Nanobody variants against an ArsR family transcriptional regulator

The target was an ArsR family transcriptional regulator from Verrucomicrobiota.

Target sequence: MDLIQIYQCLCDRTRLRIVNLLTHGPLCVCHFQQILDIPQAKVSQHLAYLRKHEMVETTRKGTWIIYSLPERPTRELEANLKCLQDCTASDKMFHEDLTRLSRIQKCSDWKEYCGPKSCC

Starting nanobody, numbered sequentially rather than by an antibody scheme: QVQLVESGGGVVQPGRSLRLSCAASGFSVSVASLGWYRQAPGKQRELVASIKNILGIINYADSVKGRFTISRDNSKNTMYLQMNSLKPEDTAVYYCAKRRPYDLDDRYDYWGQGTQVTVSS

Folding the sequences together gives this model.
């Protein structure tokens, strides 16, 4: 993954929000849908784009797919993920995303299900 | 394959310092969620310190706050535990551990073999 591909992936508001959330740990499509408040089809399109360019990795857990950052990022990707961390730390949009993530994680079953949450 | 190898344990007098190392292979320590655990004889294994994700979020057990410091060095792919002001109560086998990157669970699935730390006069 070269530097141009990295910036093409990150030059989109929704993909930037997705990647920022993934710096806090793995998530499935339903978590992104709940946090970003956008249709699942749009979330899935952005995730497919990120996966195609190897900015995210996937694994299967039962019938659902977990998205995560690469375990062995290139130096360029690692540097840009750290830059994103620094640049978003005080940004209102990303802060609201993290607040929504925190609310979901307080739900006792959020790790057991990828779908509509009974307690959230 | 994921491997974790601890080193730096030993026998020291109270008030002294030790630095433990956890050499990692099969993943980047800069993006992983890692922790140090210890187990004293007859006790359950307990979390001592953790460093989570590329964000580097650090947590310490109350019993070690202000005395122990967790860190990682990307160039050596190694995690460290600096243990200052050691007490006899810190005597234990210390383990480094790693979470799976894709599990939503808060459990550690990969463990080193451990290194003994003994604090005695």
């Amino acid at each position: 993954m070269d530097l141009i591909q990295i910036y093409q992936c990150l030059c989109d508001r929704t993909r930037l929000r997705i990647v920022n959330l993934l710096t806090h740990g793995p998530l499935c499509v339903c978590h992104f849908q709940q946090i970003l408040d956008i249709p699942q089809a749009k979330v899935s399109q952005h995730l497919a784009y990120l996966r195609k360019h190897e900015m995210v990795e996937t694994t299967r857990k039962g019938t659902w797919i977990i998205y995560s950052l690469p375990e062995r990022p290139t130096r360029e990707l690692e540097a840009n993920l750290k830059c994103l961390q620094d640049c978003t730390a005080s940004d209102k949009m990303f802060h609201e995303d993290l607040t929504r993530l925190s609310r979901i994680q307080k739900c006792s079953d959020w790790k057991e299900y990828c779908g509509p949450k009974s307690c959230c | 394959q994921v491997q974790l190898v601890e080193s730096g344990g030993g026998v020291v007098q109270p008030g002294r310092s030790l630095r433990l190392s956890c050499a990692a292979s099969g993943f980047s320590v800069s993006v992983a969620s890692l922790g140090w655990y210890r187990q004293a004889p007859g006790k359950q294994r307990e979390l001592v310190a953790s460093i989570k994700n590329i964000l580097g979020i650090i947590n310490y057990a109350d019993s070690v706050k202000g005395r122990f410091t967790i860190s990682r060095d990307n160039s050596k792919n190694t995690m460290y535990l600096q243990m200052n002001s050691l007490k006899p109560e810190d005597t234990a086998v210390y383990y480094c551990a790693k979470r799976r990157p894709y599990d939503l669970d808060d459990r550690y699935d990969y463990w080193g073999q451990g290194t003994q730390v003994t604090v005695s006069s």

All structures and binding outcomes here were predicted by computer, and none was measured.

The first candidate combined V31F in CDR1 with I54L in CDR2, and predicted affinity fell. In the starting binder, Val31 lay against the target's Glu71 and Pro73, and Ile54 against its helical residues Thr23, Leu81 and Lys82. Both replacements kept hydrophobic character while changing size or shape. The variant could not be placed reliably, so contacts did not explain the loss.

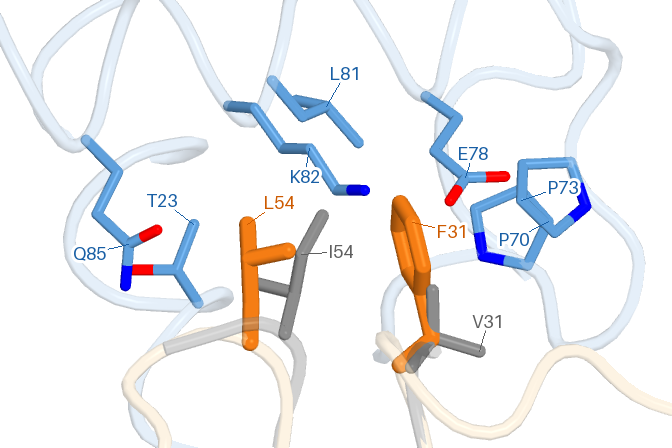
V31F and I54L near target Thr23, Pro73, Leu81 and Lys82, with old side chains gray, new ones orange and target residues blue. In every panel, a dashed line is a polar contact in that particular model; only those that persist from model to model count as bonds in the text.

N53H, in CDR2, also lowered predicted affinity relative to the start. The binder's Asn53 had hydrogen-bonded to the backbone of target His24. No dependable pose emerged for the variant, but a bulkier ring may have fitted poorly so close to the target's main chain.

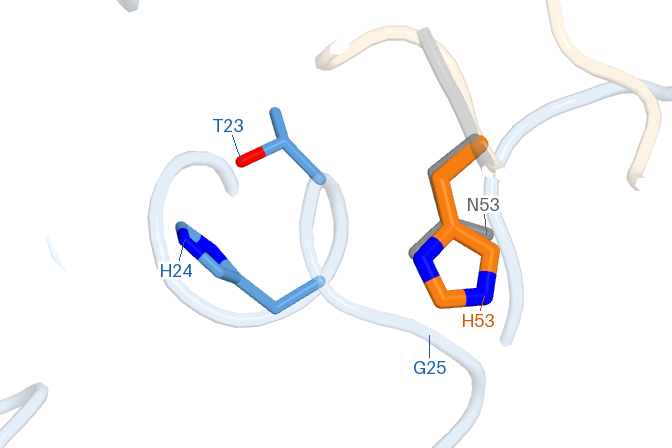
N53H beside target Thr23, His24 and Gly25.

With D106Q in CDR3, predicted affinity held about level. Binder Asp106 had only grazed target Lys111, and glutamine found no lasting partner, suggesting that this negative charge contributed little. The start remained the running best.

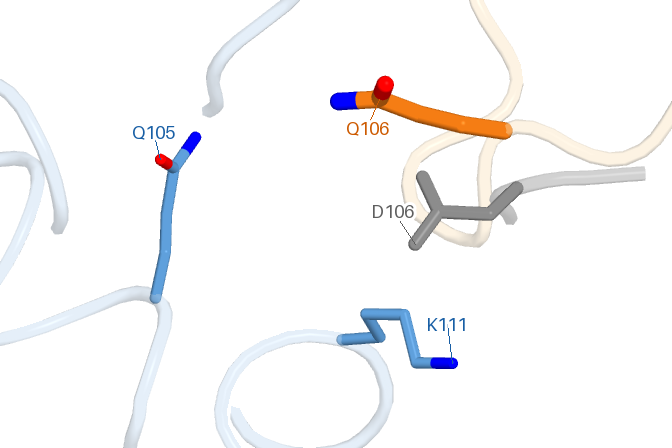
D106Q with target Gln105 and Lys111.

Y102F, also in CDR3, left predicted affinity essentially unchanged. Tyrosine had rested on Thr59 in a target strand, while phenylalanine touched target Glu57, Thr58, Thr59 and Ser68. The hydroxyl appeared dispensable, but the wider contact brought no advantage, and the replacement was not kept.

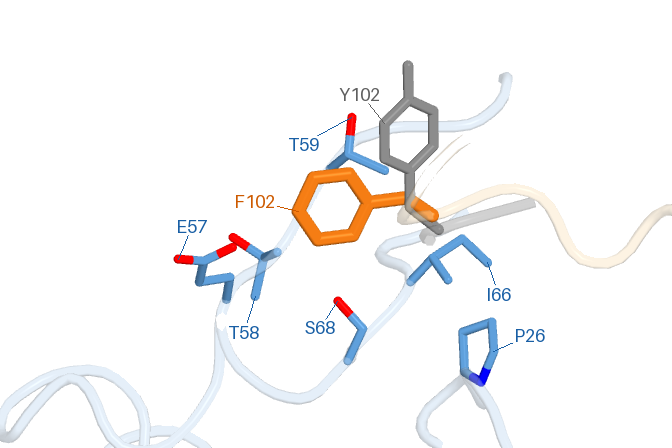
Y102F among target Glu57, Thr58, Thr59 and Ser68.

Pairing N53G with L104Y made predicted affinity fall. Glycine removed the side chain that had bonded to target His24. In CDR3, Leu104 had nestled among the target's Pro26, Trp64, Ile66, Trp110 and Lys111, a largely hydrophobic patch that might not accept a larger, more polar tyrosine. The variant's placement was uncertain, and either replacement could have been responsible.

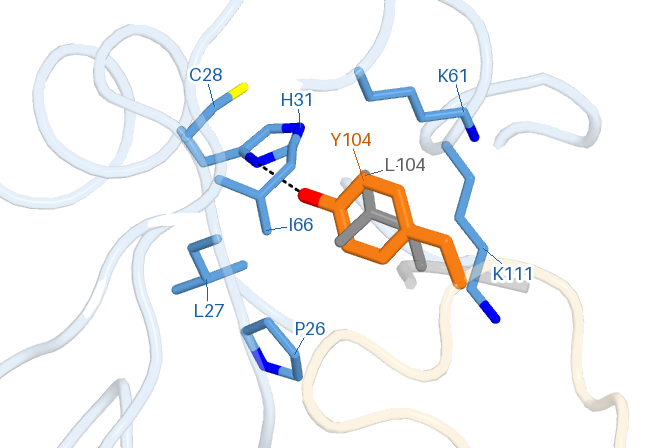
L104Y near target Pro26, Ile66 and Lys111.

I54L together with L55A raised predicted affinity sharply, and this candidate became the running best. Like isoleucine, Leu54 packed against target Thr23 and Leu81, but it exchanged Lys82 for Gln85 and took over the backbone hydrogen bond to Gln85 from binder Leu55. That leucine had covered target Thr23, His24 and Gln85, whereas Ala55 packed only against His24. Both new residues also formed main-chain hydrogen bonds with the backbone of target Thr23. A smaller side chain at 55 plausibly let the loop settle closer, although neither replacement was tested alone.

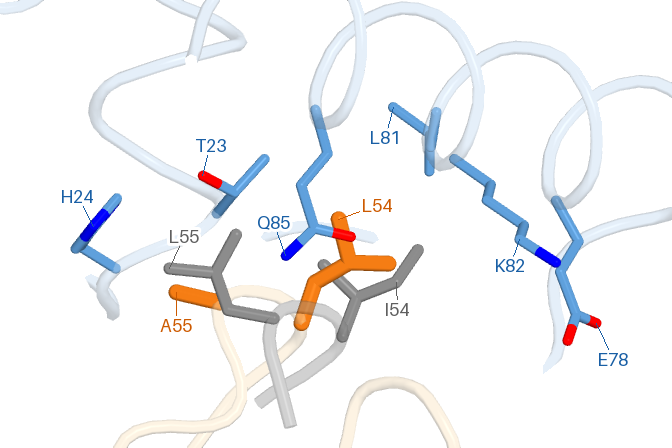
I54L and L55A against target Thr23, His24, Leu81 and Gln85.

On that background, V31F and D105G produced a further rise in predicted affinity, and both were carried forward. Where valine had touched target Glu71 and Pro73, Phe31 spanned Leu69, Pro73, Glu78 and Leu81, a mostly nonpolar surface suited to an aromatic ring. In CDR3, Asp105 had brushed target Lys61 and Lys111, and glycine brushed only the latter. Binder Ser28 also gained contact with target Pro73, and binder Leu54 with target Lys82. The pairing left the credit unresolved. Phe31 and Leu54 had fared worse in the first candidate, so their effect apparently depended on the rest of the binder.

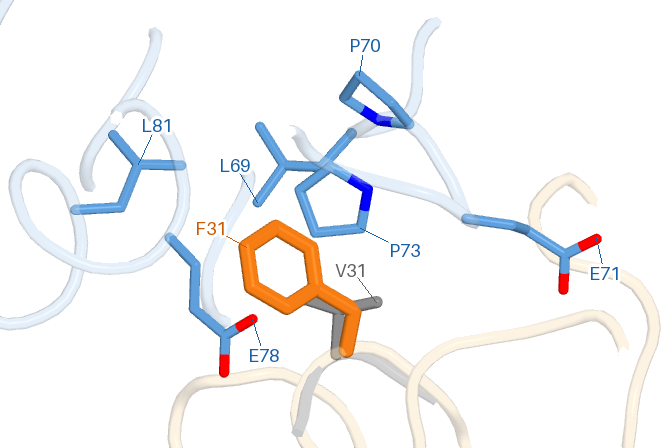
V31F among target Leu69, Pro73, Glu78 and Leu81.

F31R sent predicted affinity steeply down. The model settled on no reliable arrangement, but a flexible, charged arginine was probably a poor substitute for a ring lying on target Leu69, Pro73 and Leu81, even with the acidic Glu78 nearby.

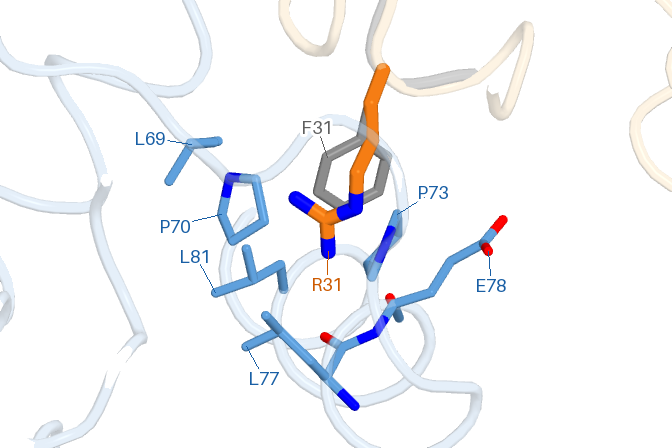
F31R, laid onto the earlier design's pose, with target Leu69, Pro73, Glu78 and Leu81.

S33T in CDR1 made no appreciable difference to predicted affinity. Neither serine nor threonine engaged the target consistently. Elsewhere, binder Ile57 lost contact with target His24, and binder Tyr102 with target Ile66, at no evident cost. Serine stayed.

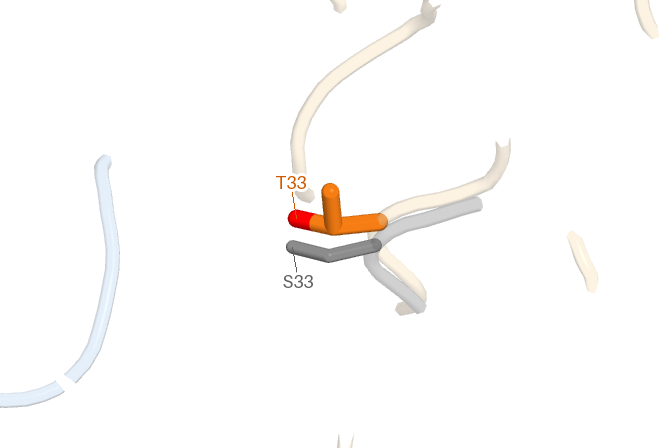
S33T, with no target residue close enough to be drawn.

When A55P was combined with R99Y, predicted affinity fell a long way. Ala55 had touched target His24 and bonded to the backbone of Thr23. Proline lacks an amide hydrogen and restricts the main chain, so it may have disrupted that arrangement. Arg99 in CDR3 had no regular target partner, but its replacement could have altered the loop. Without a trustworthy pose, both explanations stayed open.

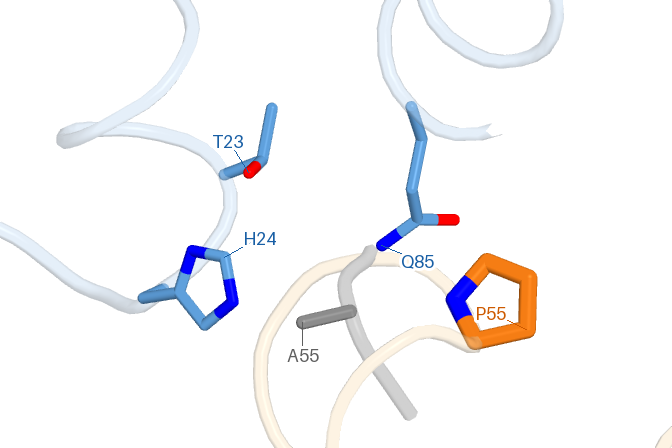
A55P beside target Thr23, His24 and Gln85.

The CDR1 replacement S28T lifted predicted affinity and gave a new running best. Threonine preserved serine's main-chain hydrogen bond with the backbone of target Glu71 but no longer touched Pro73. Binder Phe27 also lost its packing against target Glu71, Ser30 its hydrogen bond to target Glu78, and Phe31 its contact with target Leu69. These losses did not explain the gain. One possibility was that the branched threonine favored a useful loop shape.

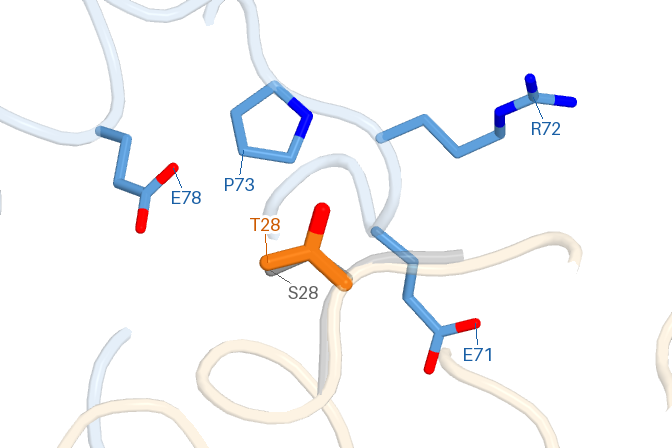
S28T near target Glu71, Arg72 and Pro73.

S30G with A55K brought a large fall in predicted affinity. By then, Ser30 in CDR1 only skimmed target Glu78 and Lys82, whereas Ala55 sat against target Thr23 and His24. A long, charged lysine might have crowded that spot, and glycine might have loosened CDR1, but the modelled complex was too uncertain to tell.

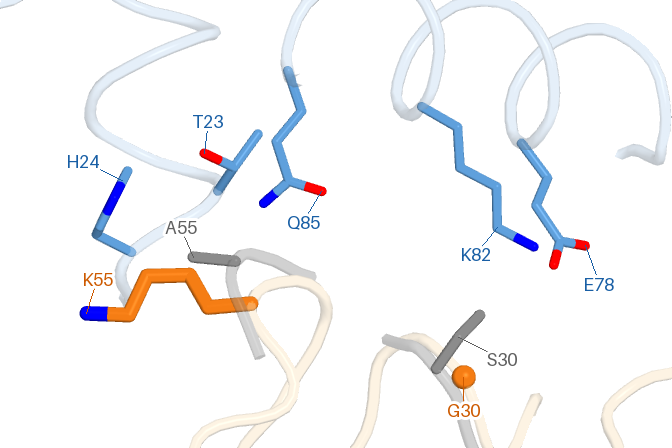
S30G and A55K with target Thr23, His24, Glu78 and Lys82.

For N53Q plus G105D, predicted affinity dropped far below the running best. Asn53 had been lying against target His24 and Gly25, while the longer glutamine hydrogen-bonded to the backbone of target Leu22. Binder Leu54 lost its backbone bond to target Thr23, and binder Ile57 its contact with target His24. A salt bridge from the restored Asp105 to target Lys61 did not compensate, nor did new contact between binder Phe31 and target Glu71. Displacement of CDR2 was a plausible cause, though the replacements were not separated.

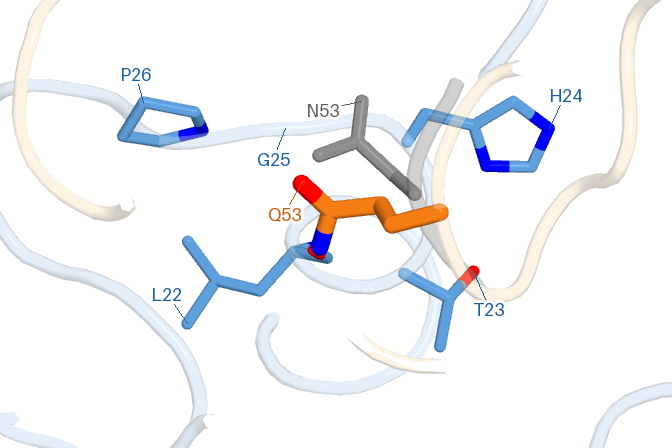
N53Q beside target Leu22, Thr23, His24 and Gly25.

A candidate carrying P101I and G105F, both in CDR3, showed a steep fall in predicted affinity. Pro101 had leaned on target Glu71, and Gly105 had scarcely reached target Lys111. No credible pose was found. Proline and glycine both have unusual backbone preferences, so bulky hydrophobic residues in their place may have reshaped the loop.

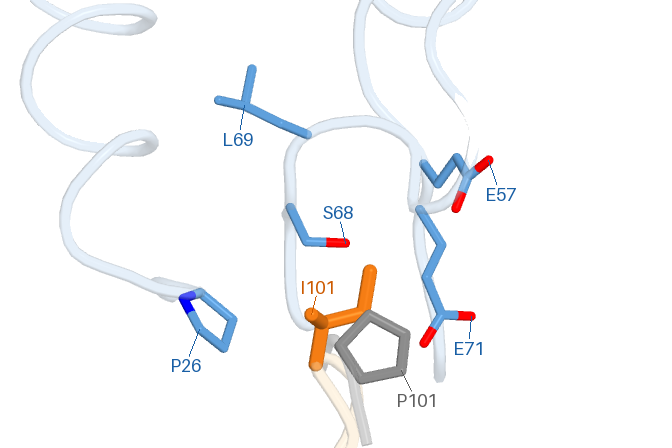
P101I near target Glu57, Ser68 and Glu71.

After P101N alone, predicted affinity stayed about the same. Asparagine kept proline's contact with target Glu71 and added a bond to it from the binder backbone. It also packed against target Ser68 and hydrogen-bonded to Glu57, Ser68 and the backbone of Leu69. In CDR1, contacts with target Leu69, Pro73 and Glu78 returned. Polar groups give up water to make such bonds, which may explain the absence of a net gain. Proline was evidently not essential, but it remained in the running best.

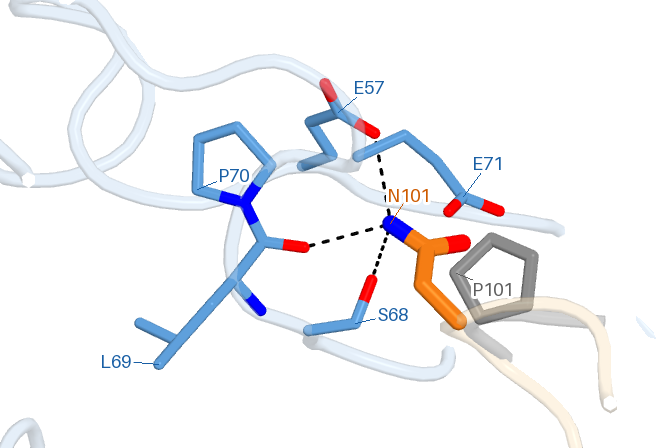
P101N among target Glu57, Ser68, Leu69 and Glu71.

A55G cut predicted affinity severely. The binder adopted a different pose, in which Gly55 made only glancing contact with target Gln105, in place of alanine's hold on target Thr23 and His24. Losing the methyl group probably both removed packing and made the backbone too flexible, so smallness alone did not suit this position.

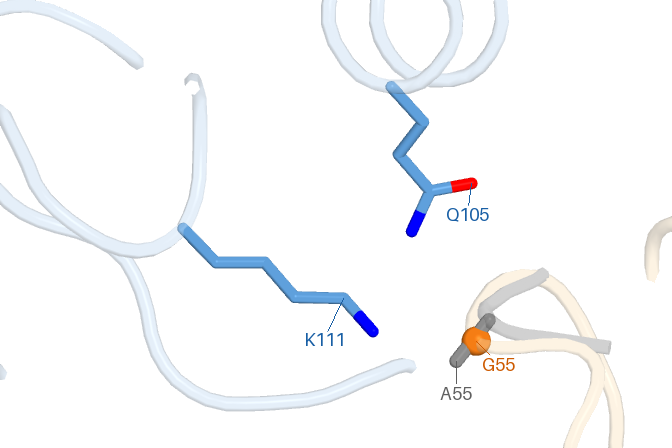
A55G, with the old binder laid onto the new pose, near target Gln105 and Lys111.

With F31K, predicted affinity fell heavily. Phe31 had covered target Pro73, Glu78 and Leu81, and the lysine variant could not be positioned with confidence. As with arginine, a possible charge pairing with Glu78 seemed no substitute for hydrophobic packing.

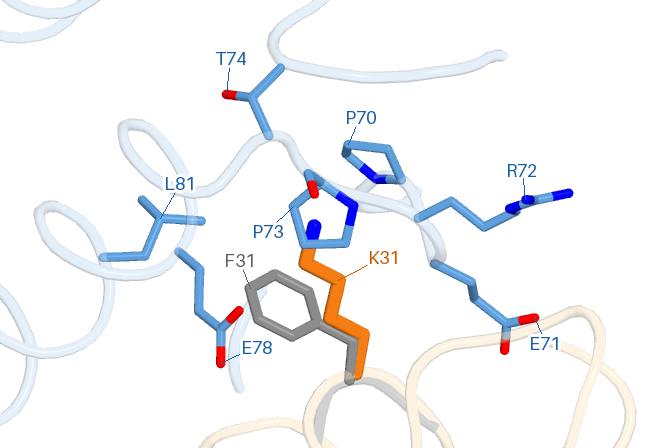
F31K, laid onto the earlier design's pose, with target Pro73, Glu78 and Leu81.

F27R and A32E put charges into CDR1, and predicted affinity plunged. Binder Phe27 had only lightly touched target Glu71 and Arg72, as Ala32 had Glu71, so lost contacts explained little, and no reliable pose was available. The original residues may have supported the loop's fold, or the new charges may have been repelled by like charges on the target.

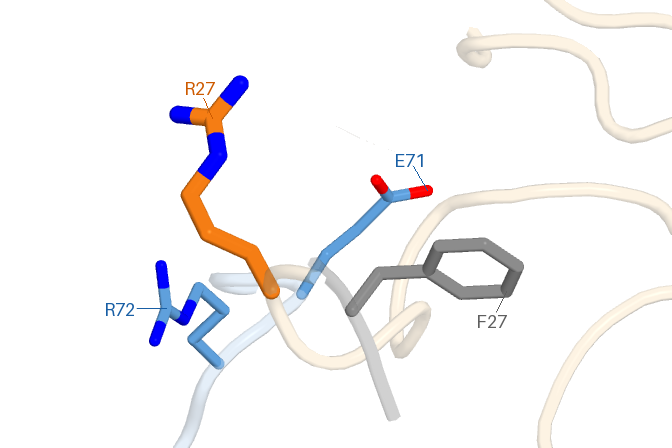
F27R, laid onto the earlier design's pose, beside target Glu71 and Arg72.

The best design overall was the S28T candidate, which also carried V31F, I54L, L55A and D105G. Its predicted affinity was far above that of the start, and its interface was modelled with confidence.

Final sequence: QVQLVESGGGVVQPGRSLRLSCAASGFTVSFASLGWYRQAPGKQRELVASIKNLAGIINYADSVKGRFTISRDNSKNTMYLQMNSLKPEDTAVYYCAKRRPYDLGDRYDYWGQGTQVTVSS

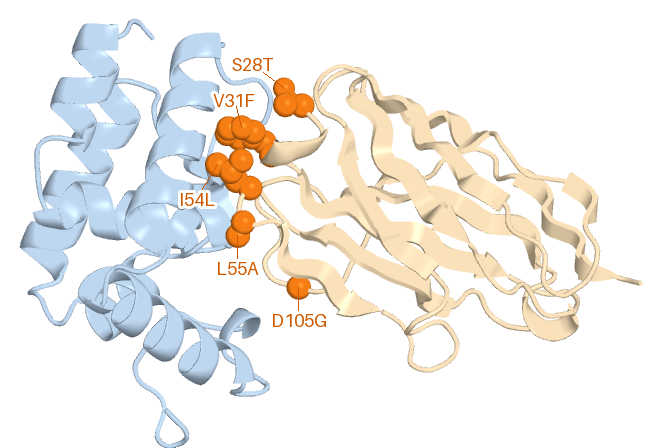
The final complex, with the target pale blue, the binder pale orange and side chains that differ from the start as orange spheres.

Taken together, the predictions favored a CDR2 lying close along target Thr23 and His24, held by backbone hydrogen bonds. That meant asparagine at binder position 53, leucine at 54 reaching target Leu81 and Gln85, and alanine at 55. In CDR1, they favored threonine at 28 against the backbone of target Glu71 and, alongside that CDR2, phenylalanine at 31 on target Pro73 and Leu81. In CDR3, the preferred design kept Leu104 on the hydrophobic patch around target Trp64, Ile66 and Trp110, while tyrosine or phenylalanine served at 102, and proline or asparagine at 101. Binder Lys98 formed a salt bridge with target Glu71, and framework Asn74 a hydrogen bond with target Glu78, though neither was varied.

The predictions argued against positive charge at binder position 31, histidine at 53 and glycine at 55. Less certainly, because the replacements came in pairs, they disfavored glycine or glutamine at 53, proline or lysine at 55, tyrosine at 104, charges at 27 and 32, and bulky hydrophobic residues at 101 and 105. On the whole, they rewarded close backbone fit and well-matched nonpolar packing more than added side-chain hydrogen bonds or salt bridges.